Q: The target is a DUF1579 domain-containing protein from an Actinomycetes bacterium, possibly just one domain of it, and the binder is an 88-residue minibinder.

Target sequence: MSALYAEPFTAELDPARQFDFWLGDWDCSWSDGNGTEGSATNTVYLDLDGQVIVESFDARPASDYQGMSFSMYDQALARWRQTWVDSTGRYLDFAGGYANGVMDLRHLGELDGAPAEFRALWHSIEHDRLDWAWQRSLDGGETWATLWAMQYIRVL

Starting design: MYKLEYKGEEKLKDKTKYFFHLENDDGNLYIAIVTKNKKGRLTAEIFKVKSFDDPDMIPLYGREEYDILKEIKKEKRFKEELEKIKKE

In silico complex, binder last:
Amino acid sequence: MSALYAEPFTAELDPARQFDFWLGDWDCSWSDGNGTEGSATNTVYLDLDGQVIVESFDARPASDYQGMSFSMYDQALARWRQTWVDSTGRYLDFAGGYANGVMDLRHLGELDGAPAEFRALWHSIEHDRLDWAWQRSLDGGETWATLWAMQYIRVL
Amino acid sequence: MYKLEYKGEEKLKDKTKYFFHLENDDGNLYIAIVTKNKKGRLTAEIFKVKSFDDPDMIPLYGREEYDILKEIKKEKRFKEELEKIKKE
Repeated sequence: MSALYAEPFTAELDPARQFDFWLGDWDCSWSDGNGTEGSATNTVYLDLDGQVIVESFDARPASDYQGMSFSMYDQALARWRQTWVDSTGRYLDFAGGYANGVMDLRHLGELDGAPAEFRALWHSIEHDRLDWAWQRSLDGGETWATLWAMQYIRVL
Repeated sequence: MYKLEYKGEEKLKDKTKYFFHLENDDGNLYIAIVTKNKKGRLTAEIFKVKSFDDPDMIPLYGREEYDILKEIKKEKRFKEELEKIKKE
């Protein structure tokens, strides 16, 4: 029976619980476009009386890179919001939502001075693994190029 | 706080499952199943039960499961059993 899992949403279909699948500790891995393997840990936990999901991403020592995010469900706007900060000095704001088993958070930015849309996708979600992708669109979301993709494997 | 008792293992072809009975301070009962795959990776699932003999095991998801795992990982008895499981 261990292969049967409830929906990621719990009883009452509370939108604020839509990111609960992400809670816990993860080993993350990816292959870059040059055939090099990358790895990181991601620690995802609740803080501020359960109102904020905190992420601490650490790709060291293989890469000299760390980042943190804070995510919350904005009840007034009926949307998820996230702020990402990292060791390279970036500060990014995201907004989006969960539908059809996918968490889709978007950031409006620029590429070479022109508007560009970016998104982080959590998809193919299972109890102990999920896929994540960082993508960019230059045509208003009609097509997306994947810039970074990783696999999450849950750690006990 | 949880009362925790290791109840045994089930060996399968490519993994082994280890069963724990849990009771919290409010008298709620749970079964935790730790699975070790052939590469040695450990995962865990938590089920709510009305009694330990009840065939109706309700899988927990999200923060309810996360909270229970977080608390039992602090327990000495659980840590001791995990070390045994890691050593095979």

How does this design sit on the target?

A: Mainly through its fourth strand and first helix. Binder V34, L42, A44 and K73 gather around the target's terminal L156, while R41 and K73 form salt bridges with target D27 and D25. Binder R63 reaches target D20 and L46, and Y66 lies against target L23, G24 and Y45. Binder E65 meets target H127, and Y61, in a loop, rests on target Y5 and P8. All structures and binding changes here are computed, not measured.

Q: What happens with F47->Y and L82->P in the binder?

A: F47, in the fourth strand, has no consistent contact, and L82, in the second helix, only grazes target L156. The pair is predicted to impair binding severely, and no reliable bound arrangement emerges. Proline lacks the backbone NH that a helix needs, so it may disrupt the fold, but its effect cannot be separated from the tyrosine's.

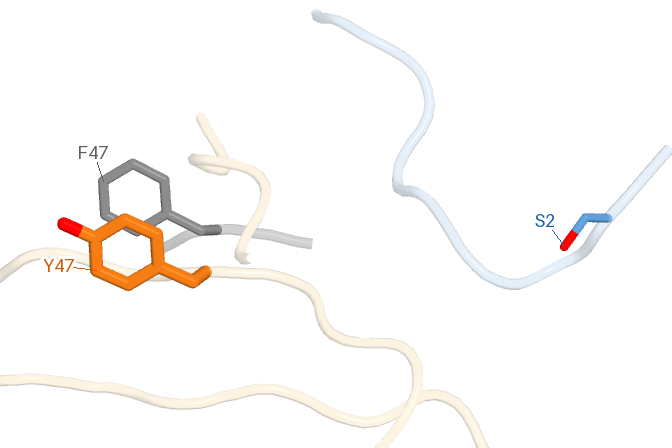
F47->Y is shown near target S2, with the old side chain gray, the new one orange and target residues blue. Each close-up shows one of several predicted models, with close polar atoms joined by dashes; the text counts only contacts that most of the models share.

Q: How about P59->V, E64->Y and L82->F?

A: Loop residue P59 has no lasting contact, while E64, in the first helix, brushes target R17 and L82 brushes target L156. Together these replacements are predicted to impair binding. V59 makes a backbone hydrogen bond with target L4 and touches Y5, F82 leans on L156, and Y64 still only skims R17. Binder I58 gains target A6, but Y61 loses target Y5. The added contacts do not explain the decline, and the starting sequence remains the working design.

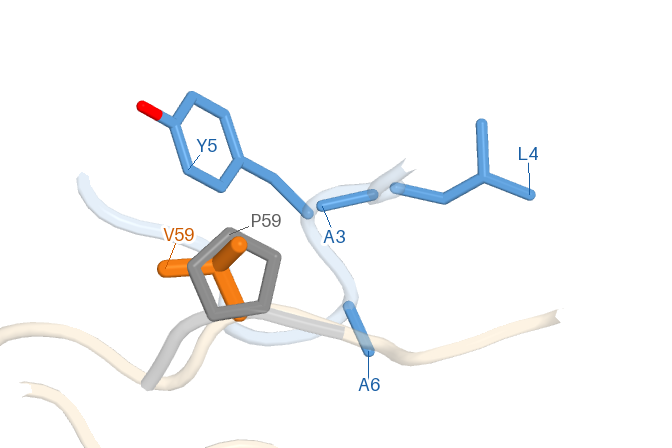
P59->V is shown with target A3, L4, Y5 and A6.

Q: And lysine at two of those positions, E64->K and L82->K?

A: The originals lie just within reach of target R17 and L156, respectively. This variant is predicted to impair binding greatly. K82 forms a salt bridge with target D25 and a hydrogen bond to the L156 backbone, while K64 holds no contact. Binder I72 and F78 gain L156, and R41 moves from target I153 to V155, but T43 loses target D128 and Y61 loses target P8. The binder seems to shift, perhaps partly because K64 brings positive charge near target R17.

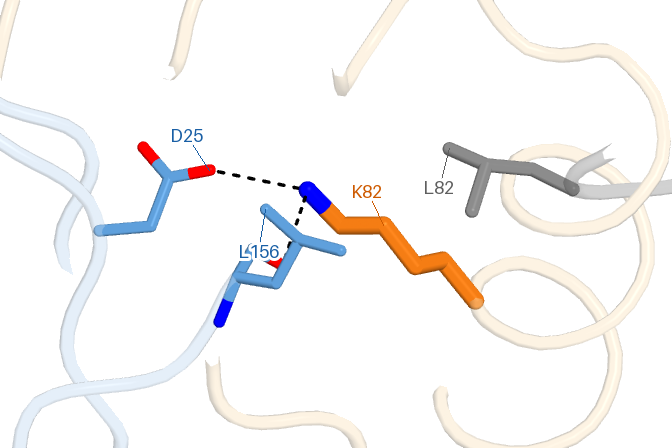
L82->K is shown with target D25 and L156, with the old binder laid onto the new pose.

Q: What does R63->A do on its own?

A: R63, in the first helix, forms a salt bridge and a backbone hydrogen bond with target D20, and hydrogen-bonds to the backbone of target G50. It also lies against target L46 and the like-charged R17. Alanine is predicted to impair binding. Only the backbone bond to D20 survives, which suggests that a methyl group leaves too much of this site empty.

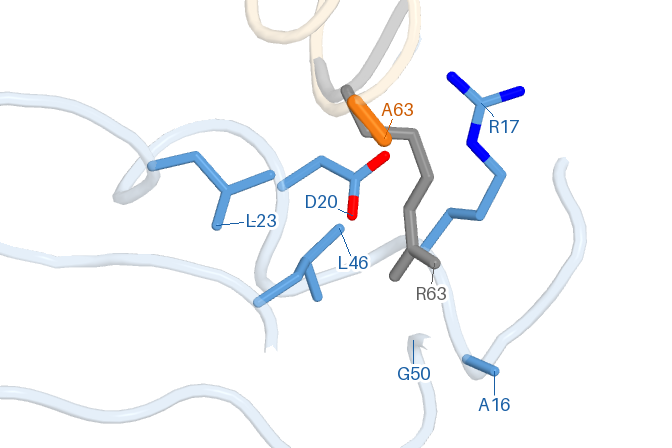
R63->A is shown among target A16, R17, D20, L23, L46 and G50.

Q: What about A44->G with Y66->L?

A: A44, in the fourth strand, touches target L156, and helix residue Y66 covers target L23, G24 and Y45. These replacements are predicted to impair binding sharply. G44 merely grazes target H127 and L156, and L66 hardly reaches L23 and G24. Binder R41 gains a hydrogen bond to the target I153 backbone, but R63 loses its backbone bond to target D20. Both replacements remove nonpolar surface, and glycine can loosen a strand, so either could be responsible.

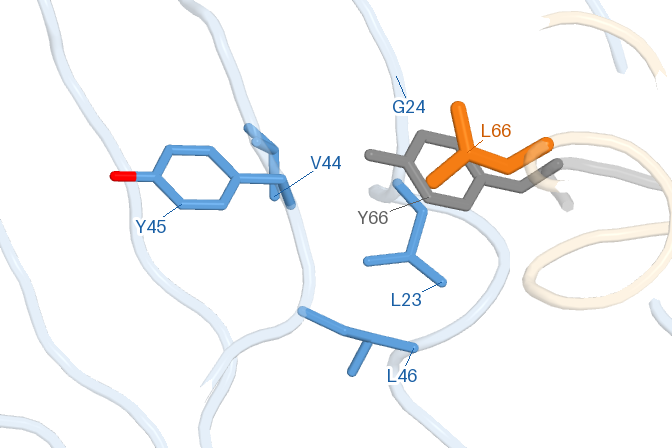
Y66->L is shown with target L23, G24, V44, Y45 and L46.

Q: How does the binder fare with R63->E and E64->T?

A: R63 engages target R17, D20, L46 and G50, while E64 lightly touches R17. The variant is predicted to impair binding drastically, leaving its placement uncertain. A glutamate facing target D20 would plausibly turn attraction into repulsion, though the threonine, a poor helix former, may contribute.

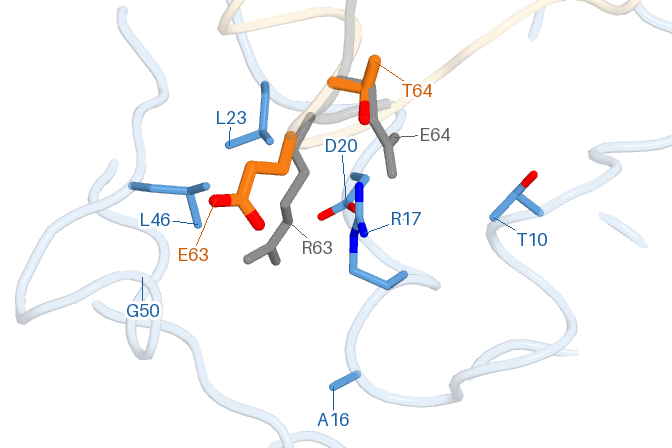
R63->E and E64->T are shown with target residues including R17, D20, L46 and G50.

Q: And T43->Q with Y66->W?

A: T43, in the fourth strand, rests against target D128, and Y66 against target L23, G24 and Y45. The pair is predicted to improve binding and becomes the working design. Q43 keeps D128 and adds a hydrogen bond to the backbone of target R154. W66 covers target L23, Y45 and now L46, and binder R41 gains target V155. Glutamine's longer reach and tryptophan's broader nonpolar face may both help, but neither is tested alone.

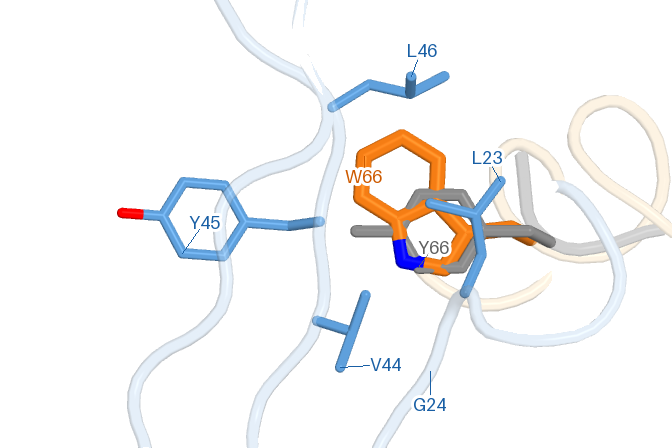
Y66->W is shown with target L23, G24, V44, Y45 and L46.

Q: From there, what do L60->F and R63->Q do?

A: Loop residue L60 skims target H127, and R63 retains its contacts around target D20 and L46. This combination is predicted to impair binding heavily, with no dependable pose to inspect. Glutamine may be too small to fill arginine's place, or phenylalanine may disturb the loop.

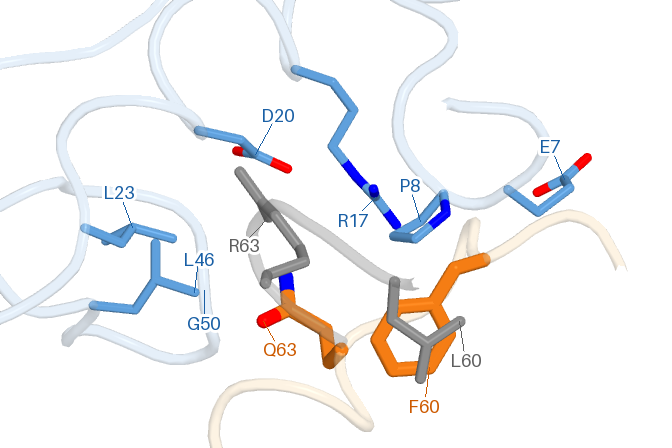
R63->Q and L60->F are shown near target P8, R17, D20 and L46, with the variant laid onto the earlier design's pose.

Q: What about Y61->W alone?

A: In the working design, this loop tyrosine touches target Y5, P8 and F9 and hydrogen-bonds to the F9 backbone. Tryptophan is predicted to improve binding, and it is carried forward. W61 keeps target Y5 and P8 and extends to F21, I125, E126 and H127. Binder E45 gains a hydrogen bond to target Y5, while R63 loses its backbone bond to target D20. The larger ring probably buries more of a partly hydrophobic pocket, outweighing the lost hydrogen bonds.

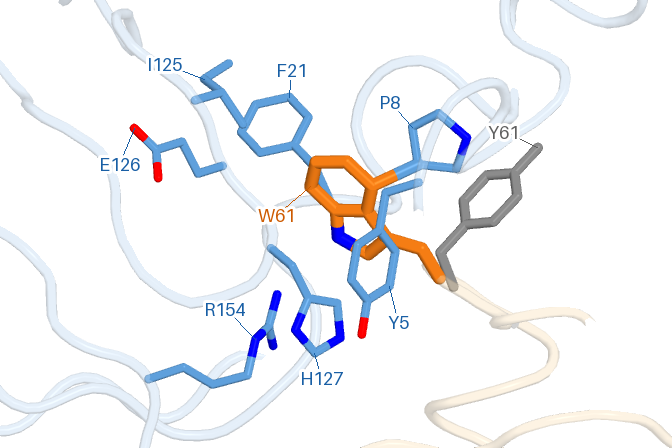
Y61->W is shown among target Y5, P8, F21, I125, E126, H127 and R154.

Q: Does K13->P make a difference?

A: K13 sits in a binder loop with no regular target contact. The replacement is predicted to leave binding essentially unchanged and is not kept. P13 also stays clear of the target, and the loop apparently tolerates it.

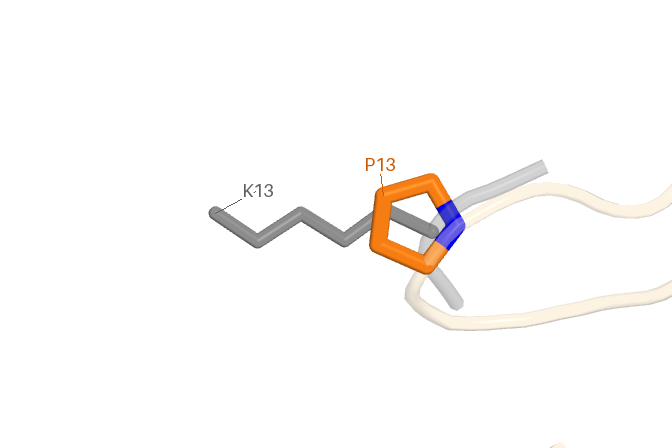
K13->P is shown with no target residue close enough to draw.

Q: What comes of E9->K, E45->R and M57->P?

A: Binder E45, in the fourth strand, hydrogen-bonds to target Y5. Neither E9, in the first strand, nor M57, in a loop, maintains a contact. The three together are predicted to improve binding, so all enter the working design. R45 lies against target H127 and hydrogen-bonds to it, K9 and P57 stay off the interface, and binder P59 loses a contact with target Y5. Arginine may suit a loop where H127 is flanked by acidic E126 and D128, although overall charge or a stiffer binder loop could also matter.

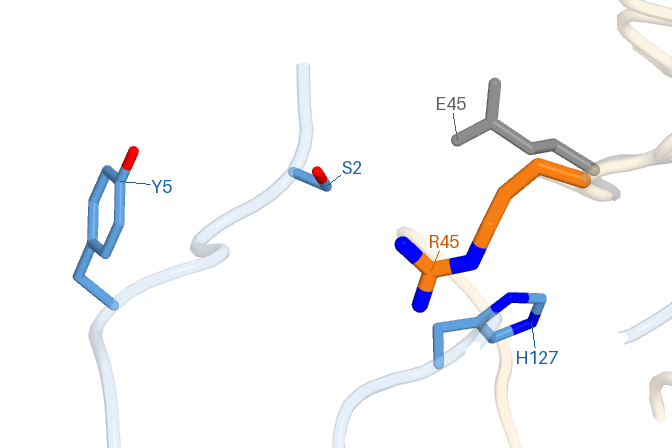
E45->R is shown with target S2, Y5 and H127.

Q: And D67->L?

A: D67 is in the first helix but makes no persistent contact. Binding is predicted to stay about the same, and the working design keeps aspartate. L67 finds no partner either, and binder R41 loses target I153. A hydrophobic side chain presumably offers little where it has no target surface to cover.

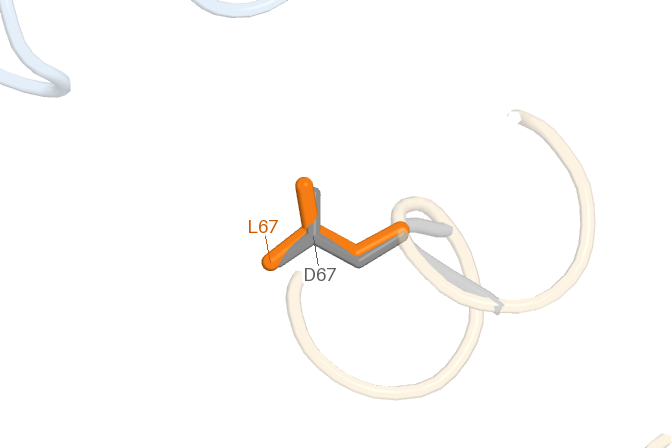
D67->L is shown with no target residue within drawing range.

Q: How do G62->E, R63->L and E65->P work out?

A: G62, just before the first helix, brushes target D20 and L23. R63 pairs with D20 and contacts target R17, L46 and G50, while E65 hydrogen-bonds to target H127. The set is predicted to impair binding profoundly, and no trustworthy complex results. Possible causes include a new negative charge near D20, the lost polar contacts and a proline straining the helix.

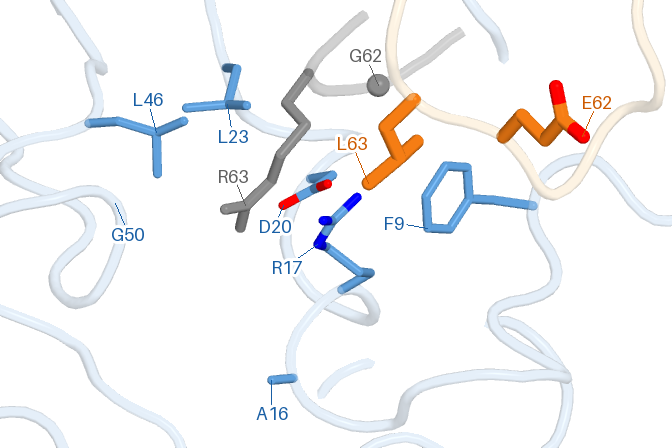
R63->L and G62->E are shown near target R17, D20, L23 and L46, with the variant laid onto the earlier design's pose.

Q: What about R63->Y by itself?

A: The arginine has its salt bridge to target D20, its bond to the G50 backbone and its contacts with R17 and L46. Tyrosine is predicted to have little effect on binding, and R63 stays. Y63 lies against target L46 and makes a backbone hydrogen bond to D20. The salt bridge therefore seems dispensable if a large side chain fills the site, perhaps helped by removing the repulsion from target R17.

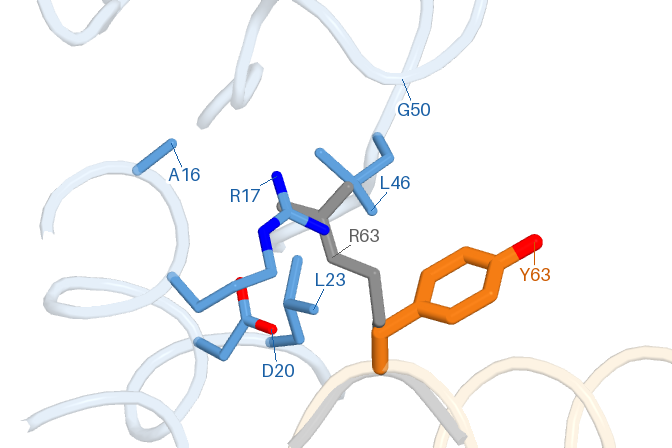
R63->Y is shown among target A16, R17, D20, L23, L46 and G50.

Q: And R45->Y with K73->S?

A: Binder R45 hydrogen-bonds to target H127, and K73, in the first helix, pairs with target D25 and touches L156. This variant is predicted to impair binding and is set aside. Binder Y45 touches target Y5, H127 and D128, hydrogen-bonding to D128, while S73 loses both of lysine's partners. Binder P59 regains target Y5, but Q43 loses D128. The missing salt bridge is a plausible cause, as is reduced positive charge generally, though neither replacement is isolated.

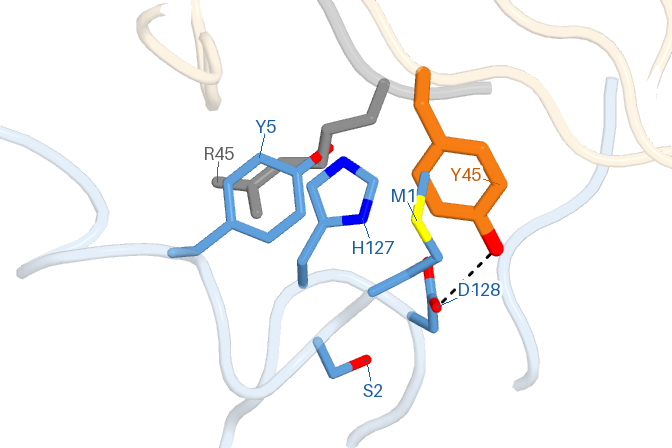
R45->Y is shown with target M1, S2, Y5, H127 and D128.

Q: Which design comes out best overall?

A: The one carrying E9->K, T43->Q, E45->R, M57->P, Y61->W and Y66->W. It is predicted to improve binding greatly over the start, and its interface is modelled with confidence.

Final design: MYKLEYKGKEKLKDKTKYFFHLENDDGNLYIAIVTKNKKGRLQARIFKVKSFDDPDPIPLWGREEWDILKEIKKEKRFKEELEKIKKE

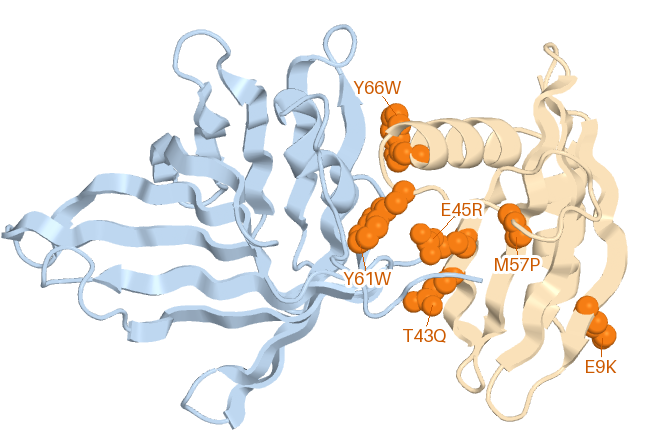
The whole final complex shows the target in pale blue, the binder in pale orange and side chains that differ from the start as orange spheres.

Q: What does this target want from a binder?

A: The predictions favor large aromatics on its nonpolar patches. Tryptophan at binder position 61, between target P8, F21 and I125, is the only individually demonstrated gain in the model. Tryptophan at 66, over target L23, Y45 and L46, belongs to a favorable pair. Position 63 appears to need size, with arginine or tyrosine reaching target L46.

Around these, the favored design surrounds target L156 with nonpolar V34, L42, A44 and L82. It sets R41 and K73 against target D27 and D25, Q43 against the target R154 backbone, and R45 and E65 against target H127.

The predictions disfavor alanine at 63. With less certainty, because the replacements come in groups, they also disfavor glutamate, glutamine or leucine there, smaller side chains at 44, 66 or 73, replacing E64 or L82, and prolines within the helices.